# Mutating an antibody Fv against the XerC core-binding domain

The target was the core-binding domain of tyrosine recombinase XerC from Bifidobacterium longum subsp. infantis.

Target sequence: TQFDGDIDSFVSYLKSNRGLSANTLKAYRADLTACLHLFELRGVTDLNEITLDDLRSWMAVESRDHARSSMARKTVAVRGFFAWAY

Starting heavy and light chains, each numbered sequentially: VH: EVQLVESGGGLVQPGGSLRLSCAASGFTFSKSEMHWVRQAPGKGLEWVAYIDPDIGVTSYADSVKGRFTISADTSKNTAYLQMNSLRAEDTAVYYCARTLETLIGWFFPFLDYWGQGTLVTVSS VL: DIQMTQSPSSLSASVGDRVTITCRASQSIYLNLAWYQQKPGKAPKLLIYSVSTLQSGVPSRFSGSRSGTDFTLTISSLQPEDFATYYCQQSAFSLSLTFGQGTKVEIK

Backbone model:
């Protein structure tokens, strides 16, 4: 995605500053890639274009195919990314 | 106007159960995240549980995991806290609260509206 | 598991004094810091969120600031209605919330 650089920077930050496991970082990267790809398909070209409704829509769509524990991890990853990027 | 009204508190013996309710109005309940926060007499605030009513994702403080269950009924705009295996240290005023309904509030959950609280006393 | 260390635990000050309350986070929490005011027998009230943004209806004598992982609530000129307990709160990288231990402000 066009946001791969931002994702790389965030994952690198988490590795250096939070000491997360390689498996957790891989999962977060996958979650972020999927989330931001969805927004790209909707025409997003800048992270500042993303709205609360976009994030809630992403959560609702994703929850249809994933267990609640997987959704909890995905939510933490995406919140962390946007909080870091903000 | 946003309102949160807790109910269901009372006196219960150790090992007992209670179910607290948080009736919400004045906002789109299914689009809000809800929290329970408690305060033991003379003590500070302690987070208890979280729910996203739309997707059912929950989280709990370690002190209540396995004993408390948070749930929501979006058709009734109500969140619930089922408290089982109650202990004396669970004695507290229990507040429900919602997160700030903005983009920044989604990134950084802050509690902009709180209920009045309901007292739970666990005593022999 | 980010710890919030709030200080002081209590203080006494006169009307008109400048009062400063500090929270220190054990790790970076970005802008994920809010301040709440609680008066006896009442629910907490959100004062400041995202470090420095005042909630609607909060007097301008309240302000928040950050230096690294140190966060400060300042009351520029203490008023009698500011007698209360103040809490900081964060939720970085989790679905849970963490409150500081609280600071009781008493008026001399």
């Amino acid at each position: 995605t066009q946001f791969d650089g931002d994702i790389d920077s965030f994952v690198s930050y988490l590795k250096s500053n939070r000491g997360l496991s390689a498996n957790t970082l891989k999962a977060y990267r996958a979650d972020l890639t999927a989330c931001l790809h969805l927004f790209e398909l909707r025409g997003v070209t800048d992270l500042n274009e993303i709205t609360l409704d976009d994030l809630r829509s992403w959560m609702a769509v994703e929850s249809r195919d994933h267990a609640r524990s997987s959704m909890a991890r995905k939510t933490v990853a995406v919140r962390g990314f946007f909080a870091w990027a903000y | 106007e946003v309102q949160l009204v807790e109910s269901g508190g009372g006196l219960v013996q150790p090992g007992g159960s209670l179910r607290l309710s948080c009736a919400a109005s004045g906002f789109t309940f299914s689009k809000s995240e809800m929290h329970w926060v408690r305060q033991a007499p003379g003590k500070g605030l302690e987070w208890v549980a979280y729910i996203d009513p739309d997707i059912g994702v929950t989280s709990y403080a370690d002190s209540v995991k396995g004993r408390f269950t948070i749930s929501a009924d979006t058709s009734k705009n109500t969140a619930y806290l089922q408290m089982n295996s109650l202990r004396a240290e669970d004695t507290a005023v229990y507040y429900c609260a919602r997160t700030l309904e903005t983009l920044i509030g989604w990134f950084f959950p802050f509690l902009d509206y709180w209920g009045q609280g309901t007292l739970v006393t666990v005593s022999s | 598991d980010i710890q919030m260390t709030q200080s002081p635990s209590s203080l006494s000050a006169s009307v008109g004094d400048r009062v400063t309350i500090t929270c220190r986070a054990s790790q970076s929490i970005y802008l994920n810091l809010a301040w709440y005011q609680q008066k006896p027998g009442k629910a907490p009230k959100l004062l400041i969120y995202s470090v420095s943004t005042l909630q609607s209806g909060v007097p301008s004598r309240f302000s928040g600031s950050r230096s690294g992982t140190d966060f400060t609530l300042t009351i520029s000129s203490l008023q009698p209605e500011d007698f209360a307990t103040y809490y900081c709160q964060q939720s970085a990288f989790s679905l849970s919330l963490t409150f500081g231990q609280g600071t009781k402000v008493e008026i001399k």

None of these antibodies was made or assayed, so every structure and binding effect is a prediction.

## Heavy Phe57 and light Val28

Once phenylalanine was put in place of heavy Val57 and valine in place of light Ser28, the antibody was predicted to grip the target far more loosely than the starting design. Heavy Val57 had rested against target Met71 and Ala72, while light Ser28 only grazed target Tyr13. The variant could not be placed reliably, so crowding by the larger ring was only a possibility.

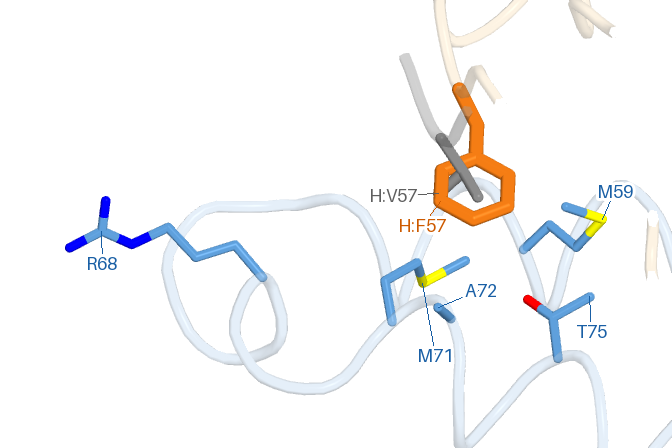
Phenylalanine (orange) in place of heavy Val57 (gray), with target residues including Met71 and Ala72 in blue. The close-ups each come from a single predicted structure, whose polar contacts are dashed; the text follows the consensus of the predictions, so the two can differ.

## Heavy Gln55, Trp57 and Val106

For glutamine in place of heavy Ile55, tryptophan in place of heavy Val57 and valine in place of heavy Trp106, predicted binding was far lower. Heavy Trp106 had spanned target Leu52, Leu55, Met59, Val78 and Arg79, a surface valine probably could not cover. The other mutations also altered nonpolar contacts, and no dependable structure emerged to separate their effects.

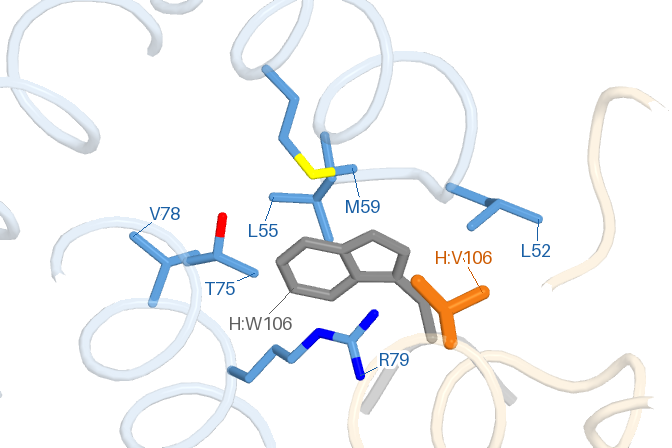
Valine in place of heavy Trp106, with target Leu52, Leu55, Met59, Val78 and Arg79.

## Heavy Asp56 and Arg102

Binding-wise, the design with aspartate in place of heavy Gly56 and arginine in place of heavy Thr102 was predicted to be impaired. The aspartate gained a salt bridge and a backbone hydrogen bond to target Arg68, while heavy residue 102 still only brushed target Leu52. Elsewhere, light Phe93 lost target Phe10 and Leu14, which may have outweighed the new charge pairing.

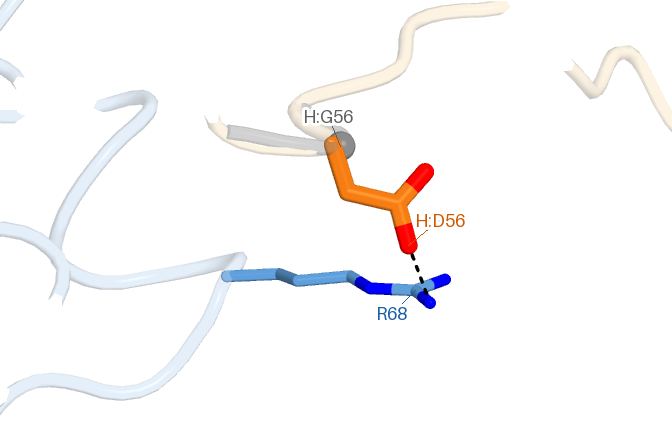
Aspartate in place of heavy Gly56, with target Arg68.

## Heavy Ile107 and Arg109

Following the introduction of isoleucine in place of heavy Phe107 and arginine in place of heavy Pro109, the complex showed greatly improved predicted binding. Isoleucine kept the ring's contacts with target Phe82 and Ala83 but gave up Tyr86. The arginine lay near target Arg79, where like charges would normally repel, so the contacts did not explain the gain. Removing proline may have let the loop settle differently. This design became the current lead.

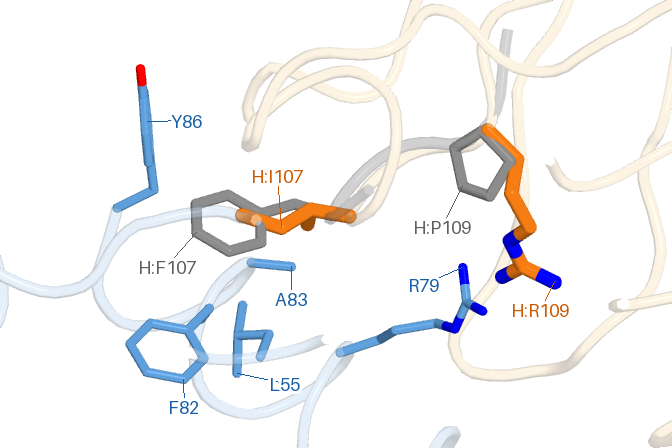
Isoleucine and arginine in place of heavy Phe107 and Pro109, with target Arg79, Phe82, Ala83 and Tyr86.

## Heavy Ser57 and Ser102, light Arg95

With serine in place of both heavy Val57 and heavy Thr102, and arginine in place of light Leu95, the antibody was expected to hold the target more loosely than the current lead. Heavy Ser57 lost valine's packing against target Met71 and Ala72, and light Arg95 kept target Ala72 but lost Val76. Polar side chains seemed ill suited to this nonpolar stretch, despite new salt bridges to target Arg56 elsewhere.

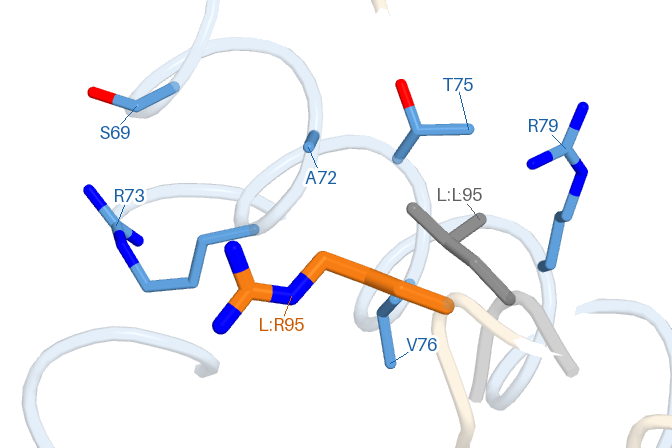
Arginine in place of light Leu95, with target Ala72, Thr75 and Val76.

## Heavy Ala110, light Ala51 and Gly91

For alanine in place of both heavy Phe110 and light Val51, with glycine in place of light Ser91, computed binding was higher. None of these positions touched the target consistently, before or after. The smaller residues may have let the loops shift: heavy Ile55 reached target Met71, heavy Phe108 reached target Tyr86 and light Tyr30 reached target Ala83, although other contacts lapsed. All three mutations were carried forward.

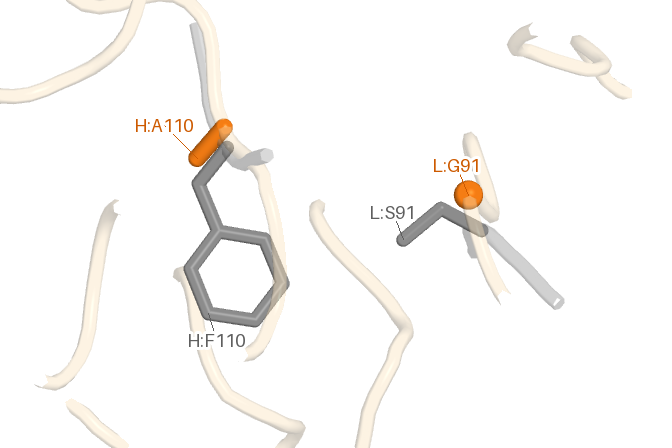
Alanine in place of heavy Phe110 and glycine in place of light Ser91, with no target residue near enough to draw.

## Heavy Glu52 and light Leu30

In binding terms, the design with glutamate in place of heavy Asp52 and leucine in place of light Tyr30 was modelled as improved. Heavy residue 52 gave up its salt bridge to target Arg56, but heavy Glu101 formed one instead. The leucine stayed against target Ala83 and Trp84 and released target Tyr13, which now hydrogen-bonded to light Ser28. Either rearrangement could have helped, and both mutations joined the current lead.

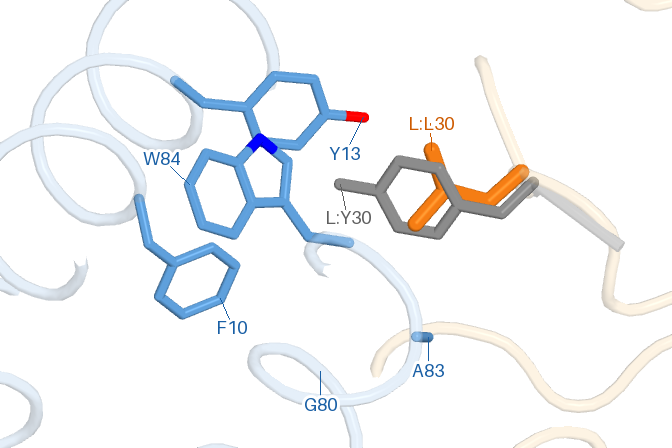
Leucine in place of light Tyr30, with target Tyr13, Ala83 and Trp84.

## Heavy Ile108 and light Arg28

With isoleucine in place of heavy Phe108 and arginine in place of light Ser28, the complex showed impaired predicted binding. The phenyl ring had lain against target Ala83 and Tyr86, whereas the shorter isoleucine made no lasting contact. Light residue 28 traded its hydrogen bond to target Tyr13 for a backbone one to target Arg18. Lost ring packing was a plausible cause.

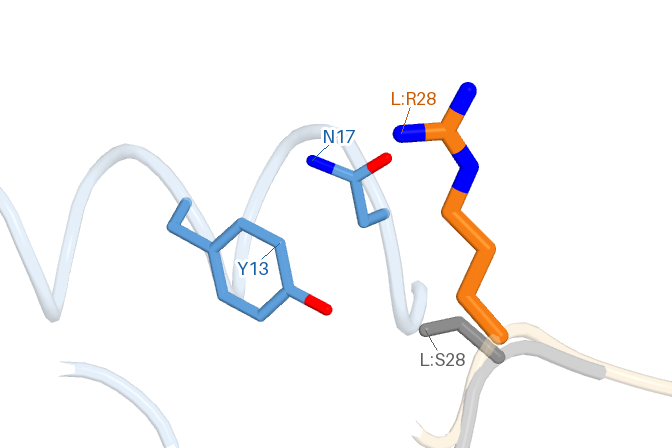
Arginine in place of light Ser28, with target Tyr13 and Asn17.

## Heavy Tyr32 and light Tyr95

Once tyrosine stood in place of both heavy Ser32 and light Leu95, the predicted grip was far looser than the current lead's. Heavy Tyr32, like serine, only skimmed target Arg56, but heavy Glu101 lost its salt bridge to that arginine. Light Tyr95 kept target Ala72 and Val76 while exchanging Thr75 for Arg73. Either bulky ring may have disturbed its neighbours.

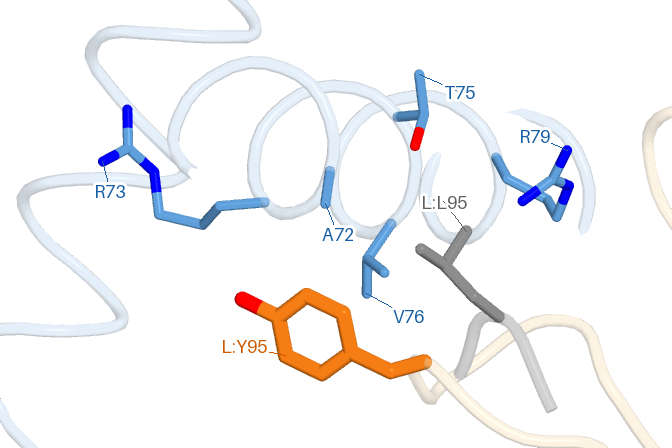
Tyrosine in place of light Leu95, with target Ala72, Arg73, Thr75 and Val76.

## Heavy Asp56 and Glu106, light Arg94

For aspartate in place of heavy Gly56, glutamate in place of heavy Trp106 and arginine in place of light Ser94, modelled binding was much lower. The complex had no trustworthy arrangement. The glycine and serine had scarcely met the target, so the likeliest cause was putting a charge on the largely hydrophobic patch that tryptophan had covered.

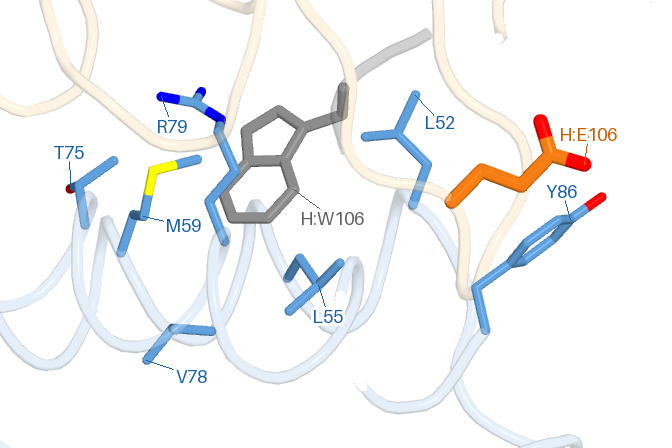
Glutamate in place of heavy Trp106, laid onto the earlier design's pose, with target Leu52, Leu55, Met59 and Arg79.

## Heavy Phe107 and light Tyr30

Binding-wise, restoring phenylalanine in place of heavy Ile107 and tyrosine in place of light Leu30 was predicted to impair the design. Phenylalanine regained target Tyr86, while tyrosine kept target Trp84 but lost Ala83. This agreed with the earlier gains in designs that removed these rings, though it did not show which position mattered more.

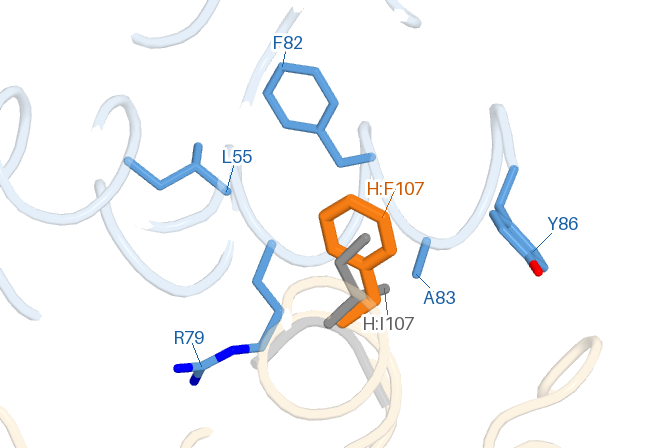
Phenylalanine in place of heavy Ile107, with target Phe82, Ala83 and Tyr86.

## Heavy Phe56 and Ser107, light Leu94

Following the introduction of phenylalanine in place of heavy Gly56, serine in place of heavy Ile107 and leucine in place of light Ser94, the complex showed severely impaired computed binding. The new ring met target Arg68, and the leucine hardly engaged. Serine still touched target Phe82 and Ala83, so the contacts gave no clear explanation, but a small polar group probably buried them less well than isoleucine.

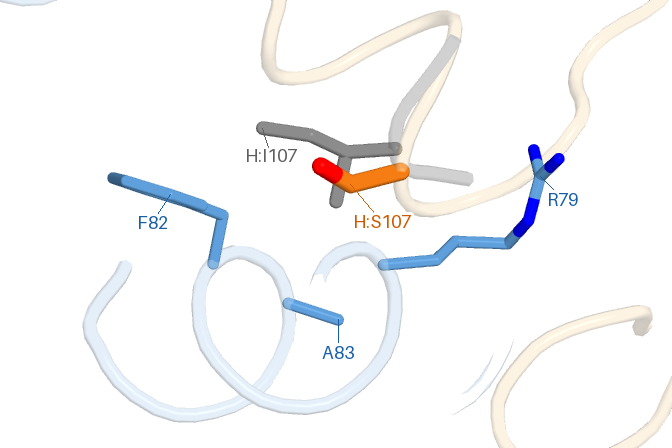
Serine in place of heavy Ile107, with target Arg79, Phe82 and Ala83.

## Heavy Glu54, light Gly30 and Ala32

Once glutamate was put in place of heavy Asp54, glycine in place of light Leu30 and alanine in place of light Asn32, the antibody was expected to grip about as tightly as the current lead. Glycine abandoned target Ala83 and Trp84, and the other two positions had been marginal. The contacts did not reveal why this loss was tolerated. The mutations were not kept.

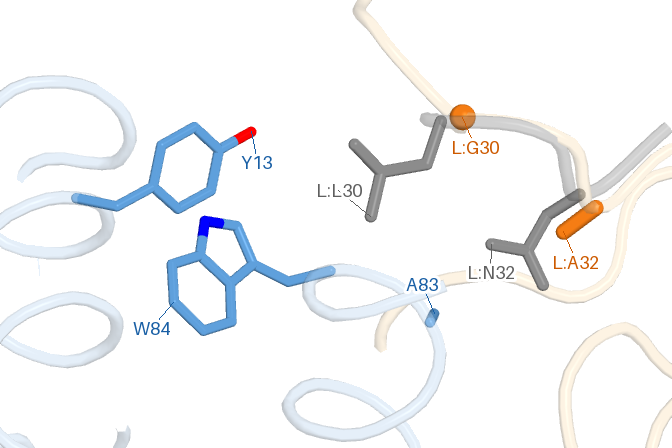
Glycine and alanine in place of light Leu30 and Asn32, with target Tyr13, Ala83 and Trp84.

## Heavy Leu106 and Leu108

For leucine in place of both heavy Trp106 and heavy Phe108, predicted binding was far lower. Heavy Leu106 retained target Leu52 and Leu55 but lost Met59, Val78 and Arg79, including the backbone hydrogen bond to Arg79. Heavy Leu108 merely grazed target Ala83. Hydrophobicity alone seemed insufficient without the reach of the rings.

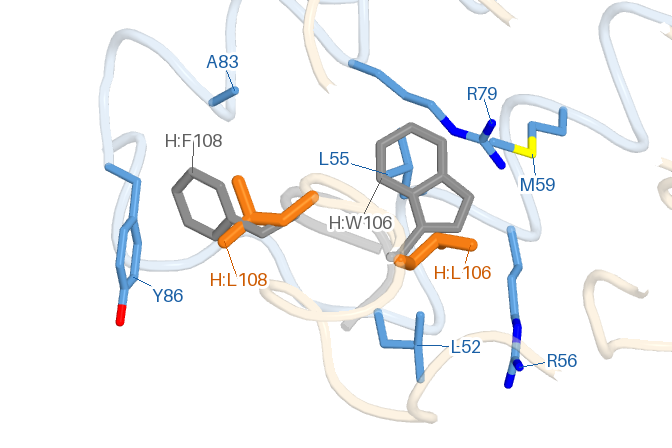
Leucine in place of heavy Trp106 and Phe108, with target Leu52, Leu55, Met59, Ala83 and Tyr86.

## Heavy Asp106 and Trp109

As for binding, the design with aspartate in place of heavy Trp106 and tryptophan in place of heavy Arg109 was modelled as greatly impaired. Both former residues had lain against target Arg79, and the variant's position was too uncertain to assign contacts. The result matched every other loss of heavy Trp106, so it said little about heavy position 109.

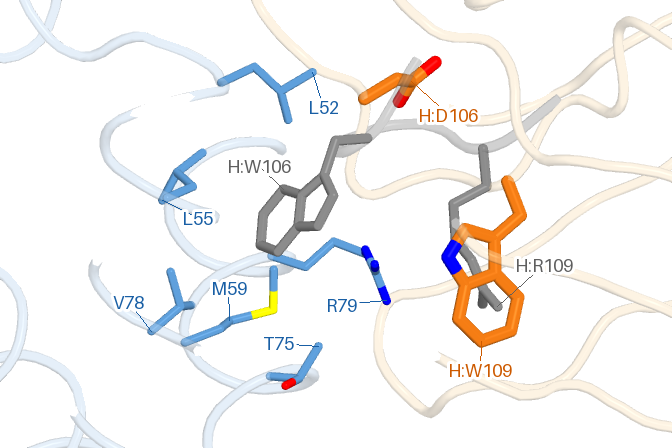
Aspartate and tryptophan in place of heavy Trp106 and Arg109, laid onto the earlier design's pose, with target Leu55, Met59 and Arg79.

## Light Asp93 and Phe95

With aspartate in place of light Phe93 and phenylalanine in place of light Leu95, the complex showed weaker predicted binding. Light Phe93 had covered target Leu14, Arg18 and Gly80, and aspartate held none of them, not even the arginine. Light Phe95 kept target Val76 but lost Ala72 and Thr75. Both losses of packing probably contributed.

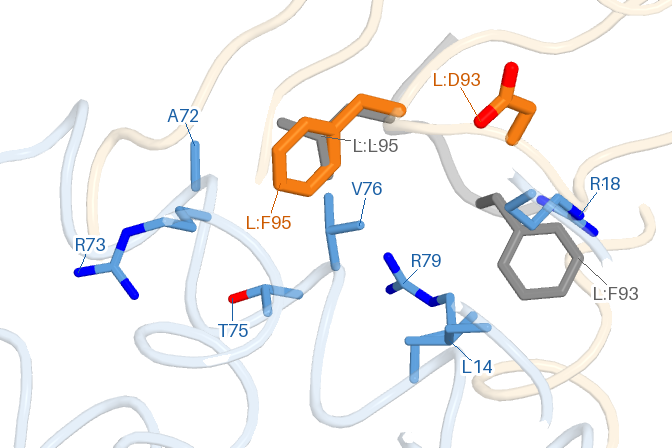
Aspartate and phenylalanine in place of light Phe93 and Leu95, with target Leu14, Arg18, Ala72 and Val76.

## Heavy Glu107 and Val108, light Glu27

Once glutamate stood in place of both heavy Ile107 and light Gln27, with valine in place of heavy Phe108, the computed grip was far looser than the current lead's. Light Glu27 turned a hydrogen bond with target Arg18 into a salt bridge. That apparently could not offset setting a charge against target Phe82 and Ala83 and losing the ring that had met target Ala83 and Tyr86.

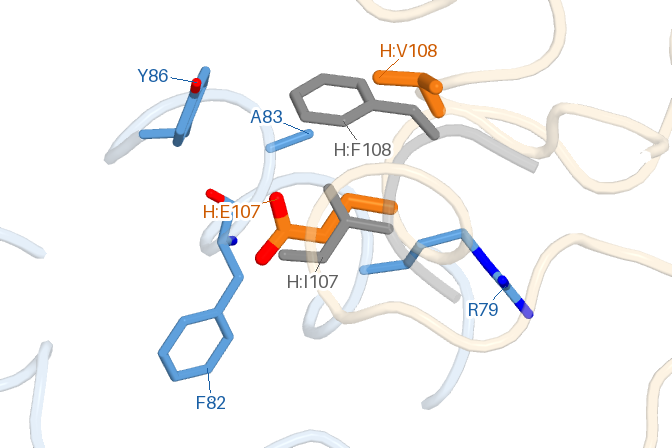
Glutamate and valine in place of heavy Ile107 and Phe108, with target Arg79, Phe82, Ala83 and Tyr86.

## The final design

The best design was the lead completed by heavy Glu52 and light Leu30. It also carried heavy Ile107, Arg109 and Ala110 and light Ala51 and Gly91. It was predicted to bind far better than the start, with a confidently modelled interface.

Final sequences: VH: EVQLVESGGGLVQPGGSLRLSCAASGFTFSKSEMHWVRQAPGKGLEWVAYIEPDIGVTSYADSVKGRFTISADTSKNTAYLQMNSLRAEDTAVYYCARTLETLIGWIFRALDYWGQGTLVTVSS VL: DIQMTQSPSSLSASVGDRVTITCRASQSILLNLAWYQQKPGKAPKLLIYSASTLQSGVPSRFSGSRSGTDFTLTISSLQPEDFATYYCQQGAFSLSLTFGQGTKVEIK

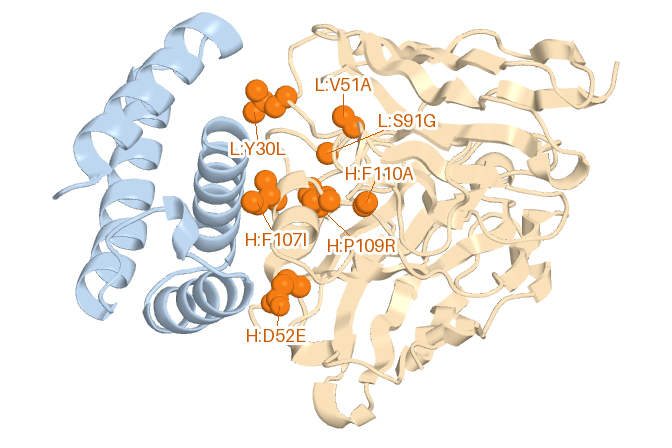
The final complex, with the target pale blue, the antibody pale orange and side chains that differ from the start as orange spheres.

## What the predictions favored

The predictions favored a hydrophobic centre built on the third heavy-chain binding loop. Heavy Trp106 covered the patch around target Leu55 and Met59, heavy Ile107 met target Phe82 and Ala83, and heavy Phe108 met target Ala83 and Tyr86. Around this centre, they favored a ring at light 93 and modest aliphatic side chains at heavy 57 and light 95. Light 30 was more forgiving, accepting leucine or glycine.

The target's arginines had polar partners: heavy Glu33 for target Arg79, heavy Glu101 for target Arg56 and light Gln27 for target Arg18. Arginine at heavy 109 and smaller residues away from the interface also accompanied predicted gains.

The changes to avoid were replacing heavy Trp106, shrinking heavy Phe108, making heavy 107 or light 93 polar, and putting aromatic or polar residues at heavy 57 or light 95. Extra salt bridges did not rescue designs that gave up this packing. Because mutations always came in groups, each preference remained an inference about its position.